The target is a TNase-like domain-containing protein from Nitrospirota, and the chain shown may be only one domain of it. TNase-like domains take their name from thermonuclease, a secreted bacterial enzyme that cuts nucleic acids. The binder is a nanobody. Every structure and every shift in binding described here is computed, not measured.

Target sequence: MGSERIRLRGIDTPELTEPRGPEARQRLDQLLKEGPIRIVPHGQDVYGRTVADVFVNGKNVAEVLKQEGFAKPQS

Starting nanobody sequence: QVQLVESGGGLAQAGGSLRLSCAASGRTFDDYVMAWFRQPPGKEREFVAAGNWKRDSTYYADSVKGRFTISRDNAKNTVYLQMNSLKPEDTAVYYCAADPIDSRGSTNFIGYWGQGTQVTVSS

Co-folded model of the target and the binder:
């Protein structure tokens, strides 16, 4: 289970060439290792990614990233 | 979908150079930010470099800035990492990644990295 393509619903993080973009990716990877993962799909985007809510140990990953300051300011 | 294959790793001496390649198939790079990550022995995967050629921007980790250069060849649909002035600390498995440029409202979750390409730098 290593190559599934998912876009987190409800958050917009910096892309990898923007400040904090690499940190956001690294933090996401750490969160996904913390426990059981539950994925709630909400369809696909134009790139074929599943747009989904992702939970780890019952915590919504998008909400954790927002609380830790990884959401772009304009949201 | 984009499929990525890394190559070009190997053994190098400190102070030497290597060039890594990341060949993409499926779709072109124009809609993606392309990046390199690495995982040193016994450490977590860390960011190395990224390029967004649609917006003419690049970004490097401080530890490689000035020594490594990310570039691309559009005709070959291939991204390169030129690694100069190699140090033993650069020893790691290097991974290529792609993120869509025009995502709105959500971050990208890319699955786990493939096998990568091993770079070993001896003193």
């Amino acid at each position: 289970m290593g190559s599934e393509r998912i876009r987190l619903r409800g958050i917009d993080t910096p892309e990898l060439t923007e400040p904090r973009g690499p940190e956001a990716r690294q933090r996401l990877d750490q969160l996904l290792k913390e426990g059981p993962i539950r994925i709630v799909p909400h369809g696909q985007d134009v790139y074929g990614r599943t747009v989904a809510d992702v939970f780890v140990n019952g915590k919504n990953v998008a909400e954790v990233l927002k609380q830790e300051g990884f959401a772009k300011p304009q949201s | 979908q984009v499929q990525l294959v890394e190559s070009g790793g190997g053994l190098a001496q400190a102070g030497g150079s290597l060039r890594l390649s990341c060949a993409a198939s499926g779709r072109t790079f124009d809609d993606y930010v392309m990046a390199w990550f690495r995982q040193p022995p016994g450490k977590e995967r860390e960011f190395v470099a990224a390029g967004n050629w649609k917006r003419d921007s690049t970004y490097y980790a401080d530890s490689v800035k000035g020594r490594f250069t990310i570039s691309r060849d559009n005709a070959k649909n291939t991204v390169y990492l030129q690694m100069n002035s190699l140090k033993p600390e650069d020893t790691a498995v290097y991974y290529c990644a792609a993120d869509p440029i025009d995502s709105r409202g959500s971050t990208n979750f890319i699955g786990y990295w493939g096998q990568g390409t091993q770079v070993t730098v001896s003193s």

Residues are numbered sequentially along each chain as shown, so nanobody positions do not follow an antibody numbering scheme.

The target site combines a greasy core with a charged rim. I6, R7 and L8 lie on a strand, with I37, R49 and V54 on neighboring strands, while P22, R25, L28, L32 and K33 come from helices. A loop running from I11 to E18 supplies D12, T13, E15, L16, T17 and E18. Arginines R5, R7, R25 and R49 make much of the surface basic, whereas E15 and E18 form an acidic patch.

In the starting design, the nanobody's CDR1 and CDR2 cover the loop. V33 rests against the target's E15, A50 and the framework residue F37 against L16, N52 hydrogen-bonds to E15, and S57 hydrogen-bonds to T17. CDR3 covers the rest: D99 forms a salt bridge with R25, and F109 pairs backbone to backbone with I6 while burying its ring against I6, L28 and L32. This design is the first incumbent.

### Round 1: T107G

The change T107G, in CDR3, is predicted to be neutral, and the incumbent stays. T107 hydrogen-bonds to the target's T13. G107 has no side chain to do so and only brushes T13, P14 and E15, while its neighbor N108 loses its contact with R49. The model seems to put little value on the T13 hydrogen bond, perhaps because it is a single polar contact at the edge of the loop.

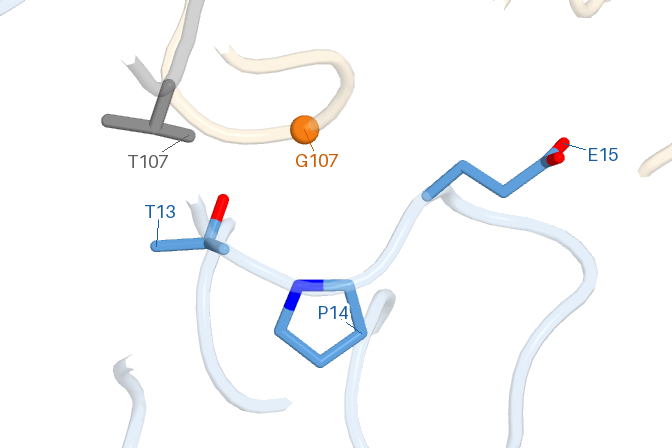
Close-up of T107G, with the old side chain in gray, the new one in orange and the target's T13, P14 and E15 in blue; the old binder is laid onto the new pose. In every panel, a dashed line is a polar contact in that particular model; a bond that most other predictions lack is treated as absent in the text.

### Round 2: V33K/T107V

Made together, V33K in CDR1 and T107V in CDR3 are expected to hurt, so neither is carried forward. In the incumbent, V33 lies against the target's E15 and T107 hydrogen-bonds to T13. A lysine near E15 looks attractive on charge alone, but the model does not settle on a reliable placement for the variant, so its new contacts cannot be read. Valine cannot make the threonine's side-chain hydrogen bond, which may contribute, but the pair does not show which change does the harm.

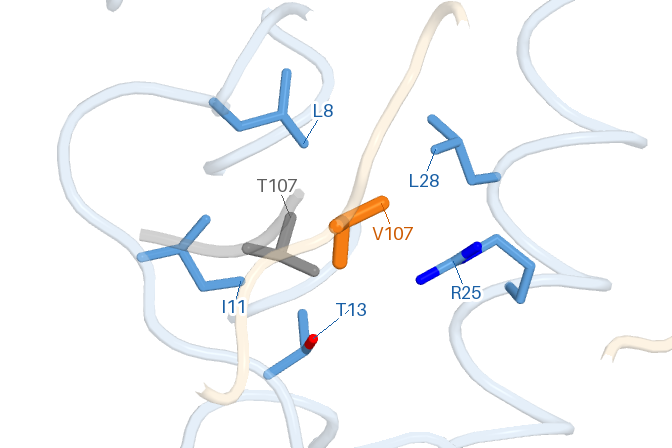
Close-up of T107V, with the target's L8, I11, T13, R25 and L28.

### Round 3: S57R

S57R, in CDR2, gives a better predicted binder and becomes part of the incumbent. S57 has one hydrogen bond, to the target's T17. R57 keeps a hydrogen bond to T17, lies against that residue as well, and adds a salt bridge with E15. The likely reason is charge: a long, positive side chain suits the acidic patch better than a short, neutral one.

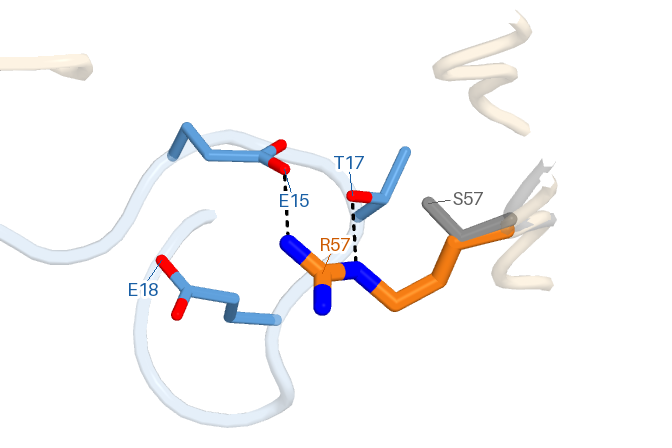
Close-up of S57R, with the target's E15, T17 and E18.

### Round 4: S103G

S103G, in CDR3, is predicted to be harmless but no improvement, and the incumbent is unchanged. S103 only grazes the target's D12 and T13, and G103 only grazes D12. With so little contact to begin with, removing a small side chain probably costs little.

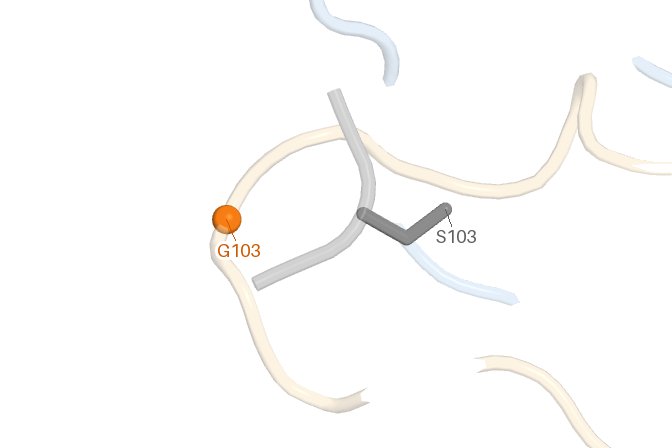
Close-up of S103G, with no target residue near enough to be drawn; the old binder is laid onto the new pose.

### Round 5: A35D/G105L

The paired changes A35D, at the end of CDR1, and G105L, in CDR3, are predicted to be strongly deleterious, and both are dropped. A35 touches the target's L16 lightly, and G105 does the same with D12 and T13. The variant has no dependable modelled pose, so its contacts say nothing about the cause. A charged aspartate is a poor match for greasy L16, which may explain part of the loss, but the two changes are not separated.

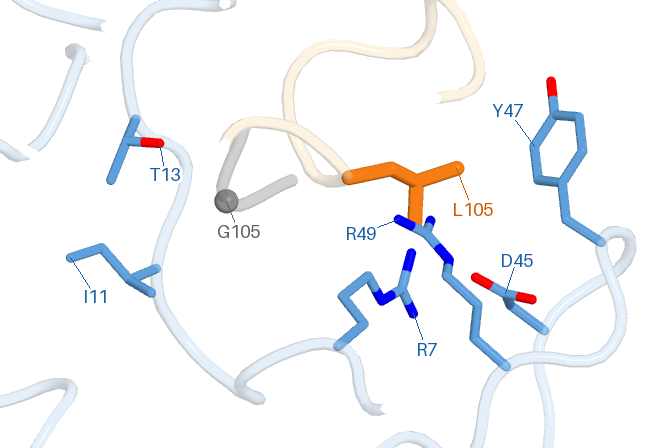
Close-up of G105L, with the target's R7, I11, T13, D45, Y47 and R49; the variant is laid onto the earlier design's pose.

### Round 6: V33L

V33L, in CDR1, is much less likely to bind, by the model, and the incumbent keeps its valine. V33 sits against the target's E15. Leucine is just as greasy but larger, and with it the model no longer places the binder with confidence. Limited room is a plausible reason, and it would also fit the poor showing of the bulkier lysine in round 2, although that lysine came with a second change.

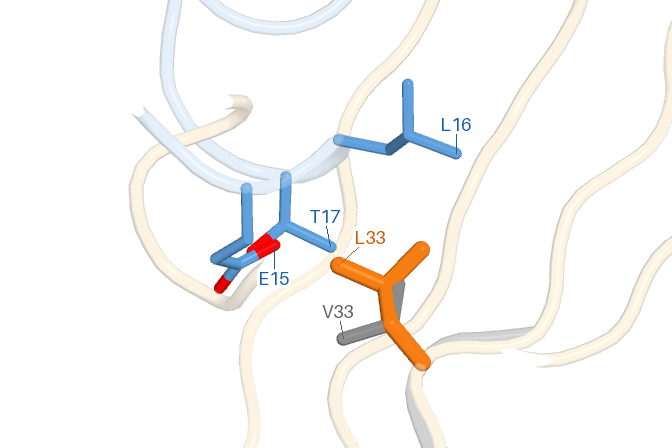
Close-up of V33L, with the target's E15, L16 and T17; the variant is laid onto the earlier design's pose.

### Round 7: D99Y

D99Y, in CDR3, is predicted to be harmful and is not kept. In the starting design, D99 forms a salt bridge with the target's R25. Tyrosine carries no negative charge to replace it, which is the simplest explanation. The variant's own pose is too uncertain to show what Y99 does instead.

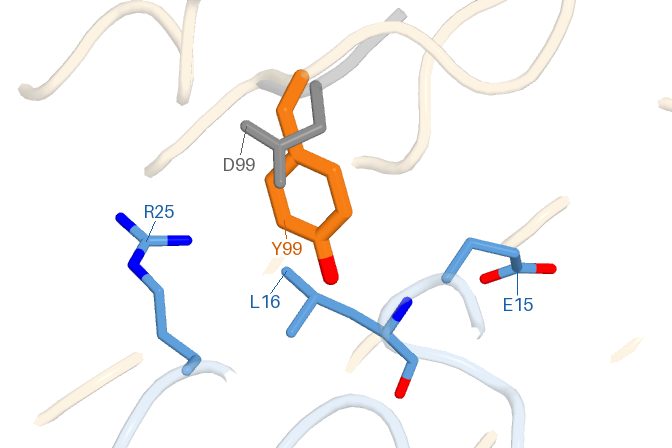
Close-up of D99Y, with the target's E15, L16 and R25; the variant is laid onto the earlier design's pose.

### Round 8: R104D

R104D, in CDR3, makes no real difference to predicted binding, and the incumbent stands. R104 lies against the target's D12 but also near R7, which has the same charge. D104 removes that clash of charges, yet it merely skims K72 and forms no salt bridge. The benefit and the loss may roughly cancel.

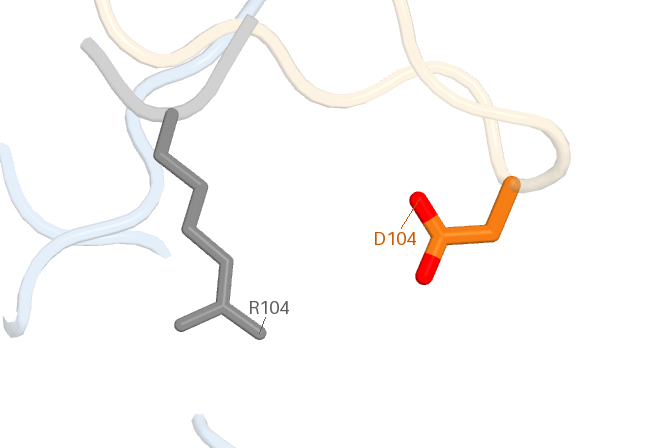
Close-up of R104D, with no target residue near enough to be drawn; the old binder is laid onto the new pose.

### Round 9: Y59N/P100E

Y59N, in CDR2, and P100E, in CDR3, are together expected to help, and both join S57R in the incumbent. Y59 covers the target's T17, E18, P19 and P22, and its side chain hydrogen-bonds to the backbone of P19. The smaller N59 keeps T17 and hydrogen-bonds instead to the backbone of L16. P100 rests against Y47 and R49; E100 stays against R49 and gains a salt bridge with R5. Nearby, R57 gains a salt bridge with E18 but no longer lies against T17. An acid facing the arginine-rich side makes sense by charge, but the gain belongs to the pair.

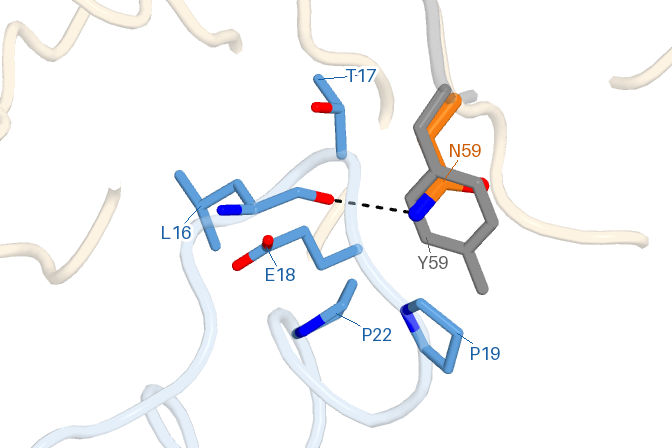
Close-up of Y59N, with the target's L16, T17, E18, P19 and P22.

### Round 10: G111L

G111L, near the end of CDR3, is more likely to bind, by the model, and is carried forward. G111 has no lasting contact with the target, whereas L111 lies along R25. Elsewhere, S106 gains a hydrogen bond to R7, and V33 loses its contact with L16. Filling an empty spot with a greasy side chain that can cover the carbon chain of R25 is a reasonable explanation.

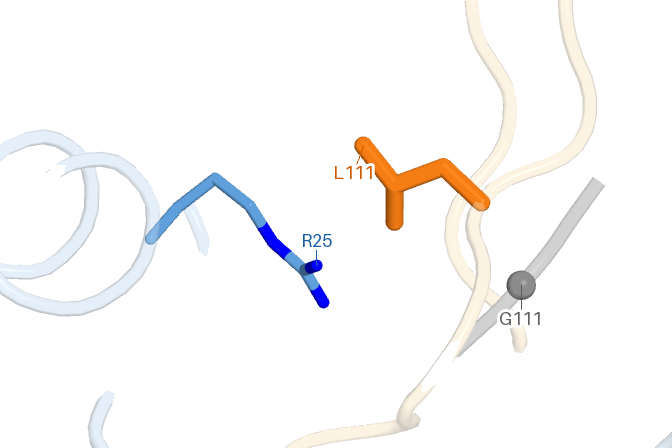
Close-up of G111L, with the target's R25.

### Round 11: S106T

S106T, in CDR3, is a poorer predicted binder than the incumbent, which keeps its serine. S106 hydrogen-bonds to the target's R7 and D12 and touches R7. T106 retains the contact with R7 and the hydrogen bond to D12, but not the hydrogen bond to R7. The two residues share a hydroxyl group, so threonine's extra bulk may be what disturbs the arrangement.

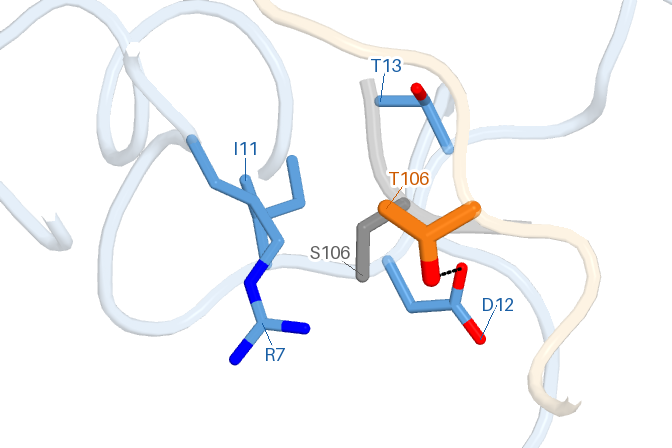
Close-up of S106T, with the target's R7, I11, D12 and T13.

### Round 12: S103F

S103F, in CDR3, is predicted to be neutral, so the incumbent is retained. Both S103 and F103 only skim the target's Y47. Around them, S106 exchanges its hydrogen bond to R7 for one to R49, and T107 pairs backbone to backbone with L8 and rests against it. A large aromatic ring gains little where it has almost nothing to cover.

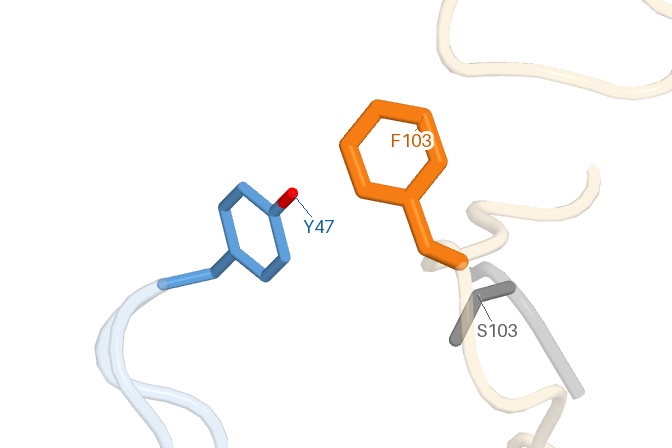
Close-up of S103F, with the target's Y47.

### Round 13: G51T

G51T, in CDR2, is expected to hurt and is set aside. Residue 51 grazes the target's T17 before and after, so the difference lies in its neighbors. V33 loses E15, and N52 loses both its hydrogen bond to E15 and its contact with T17. I101 now touches E15, and T107 pairs with L8, but these gains do not offset the losses in the prediction. A side chain where glycine had none may push the neighboring residues aside.

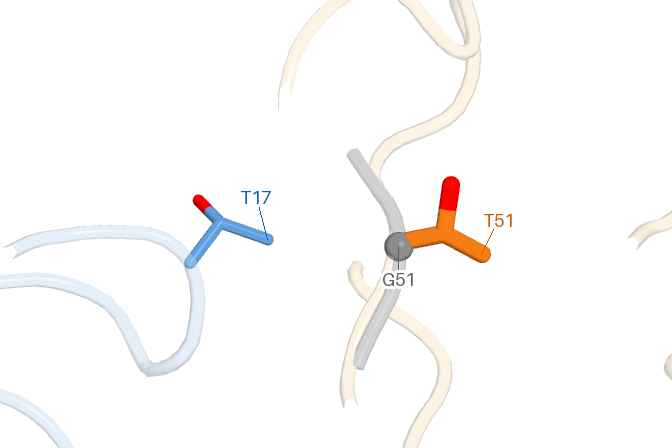
Close-up of G51T, with the target's T17.

### Round 14: D99L/N108G

D99L and N108G, both in CDR3, are together predicted to be deleterious, and the incumbent stays. In the incumbent, D99 only grazes the target's E15, while N108 makes a backbone hydrogen bond to R25 and another hydrogen bond to R49. L99 finds greasy L32, but G108 has only light contact with I6, R7 and L28. Losing the polar contacts of N108 may matter, but the binder also sits differently in this model, so the comparison is loose and the blame is shared.

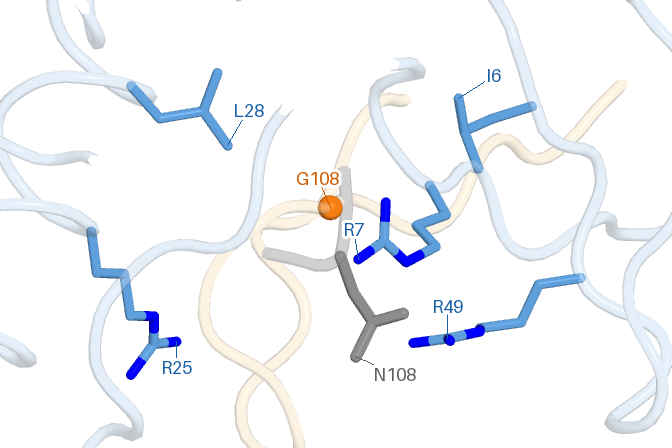
Close-up of N108G, with the target's I6, R7, R25, L28 and R49.

### Round 15: N108W

N108W, in CDR3, is less likely to bind, by the model, and N108 remains. W108 lies against the target's I6 and keeps the backbone hydrogen bond to R25, but the hydrogen bond to R49 is gone, and D102 loses its contact with Y47. Greasy contact with I6 apparently does not repay the lost polar contact, a reading that also fits the glycine in round 14.

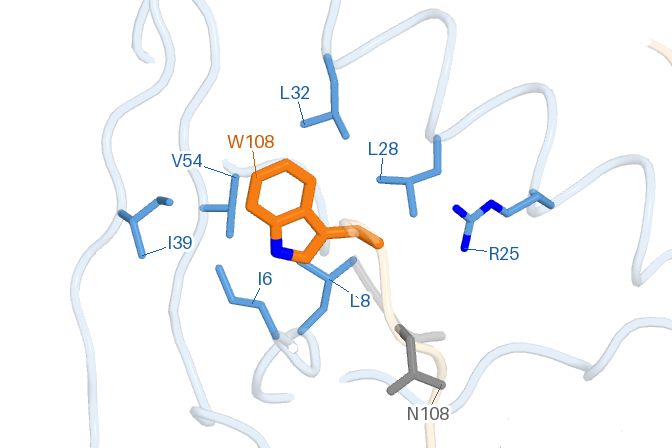
Close-up of N108W, with the target's I6, L8, R25, L28, L32, I39 and V54.

### Round 16: F109I/I110Y

F109I and I110Y, adjacent in CDR3, are together predicted to be beneficial, and both enter the incumbent. F109 pairs backbone to backbone with the target's I6 and lies against I6, L32 and V54. I109 keeps all of this, reaches L8 as well, and adds a backbone hydrogen bond to R25. I110 only brushes E4, while Y110 rests against G2. A branched greasy side chain may fit the core more closely than a flat ring, but the two changes are not tested apart.

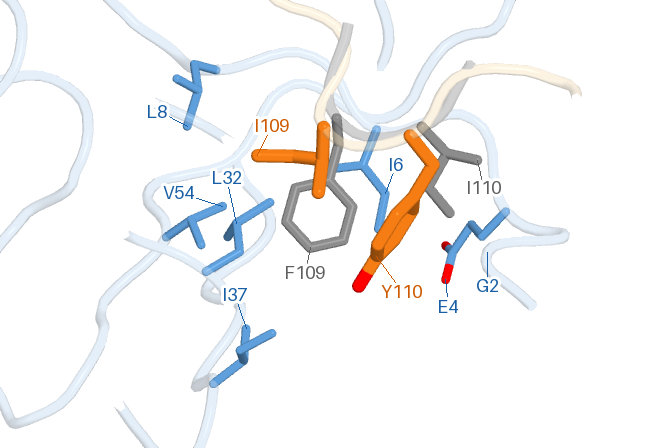
Close-up of F109I/I110Y, with the target's G2, E4, I6, L8, L32, I37 and V54.

### Round 17: R27L

R27L, in CDR1, leaves predicted binding about level, and the incumbent keeps R27. This arginine sits near the target's R5, which has the same charge. L27 removes the repulsion but makes no steady contact of its own. The repulsion is probably weak, so relieving it brings little.

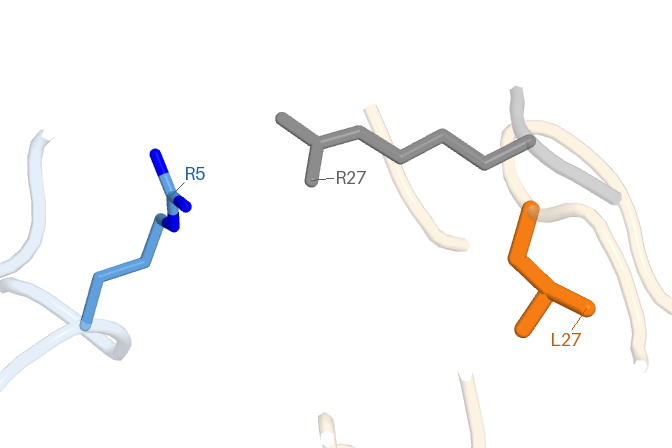
Close-up of R27L, with the target's R5.

### Round 18: T107A/L111D

T107A and L111D, both in CDR3, are together predicted to be far more harmful than helpful, and neither is kept. T107 pairs backbone to backbone with the target's L8; A107 lies against L28 instead. L111 lies along R25, and D111 replaces that contact with a salt bridge. Elsewhere, D102 loses its salt bridges with R7 and R49, and I109 loses its backbone pairing with I6. One new salt bridge is unlikely to make up for so many losses, though the pair does not show which change starts them.

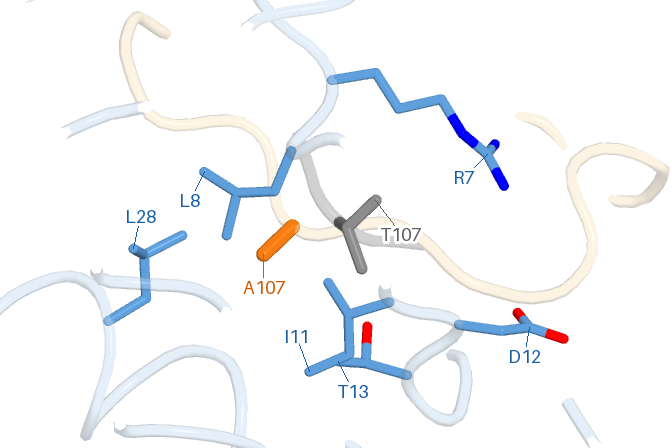
Close-up of T107A, with the target's R7, L8, I11, D12, T13 and L28.

### The resulting design

The best design overall is the incumbent from round 16, which carries S57R/Y59N/P100E/F109I/I110Y/G111L. It is predicted to bind far better than the starting nanobody, and its modelled interface is confident.

Final nanobody sequence: QVQLVESGGGLAQAGGSLRLSCAASGRTFDDYVMAWFRQPPGKEREFVAAGNWKRDRTNYADSVKGRFTISRDNAKNTVYLQMNSLKPEDTAVYYCAADEIDSRGSTNIYLYWGQGTQVTVSS

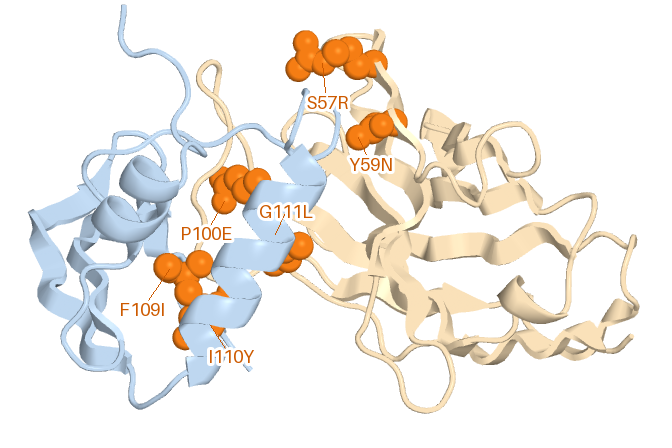
The whole final complex, with the target in pale blue, the binder in pale orange and the side chains that differ from the start as orange spheres.

### What this target wants from a binder

The predictions favor matching charge on both sides of the site. Facing the target's acidic E15 and E18, position 57 does best with a long, positive side chain: arginine improves on serine. Facing the basic side, acids are favored: D102 bridges R7 and R49, and E100 bridges R5, although E100 was tested only alongside Y59N. D99 is best left alone, since tyrosine is predicted to hurt there and leucine does no better in a pair.

The greasy core of I6, L8, L32 and V54 calls for a compact hydrophobic residue at 109, with its backbone paired to I6. Isoleucine is the choice here, with the caveat that it arrived with Y110. At 111, leucine against R25 beats glycine, and aspartate appears only in a pair that fares much worse.

Small or polar side chains suit several tight positions. V33 should stay valine, G51 should stay glycine, S106 should stay serine, and N108 should stay asparagine, as neither glycine nor tryptophan is favored there. Position 107 is less clear: glycine alone is neutral, while valine and alanine appear only in losing pairs.

Positions 27, 103 and 104 tolerate the changes tried but gain nothing from them. What to avoid is extra bulk beside E15, an acid at 35 near L16 (a caution from a pair), and any change that trades the contacts of D102, N108 or the I6 pairing for a single new one.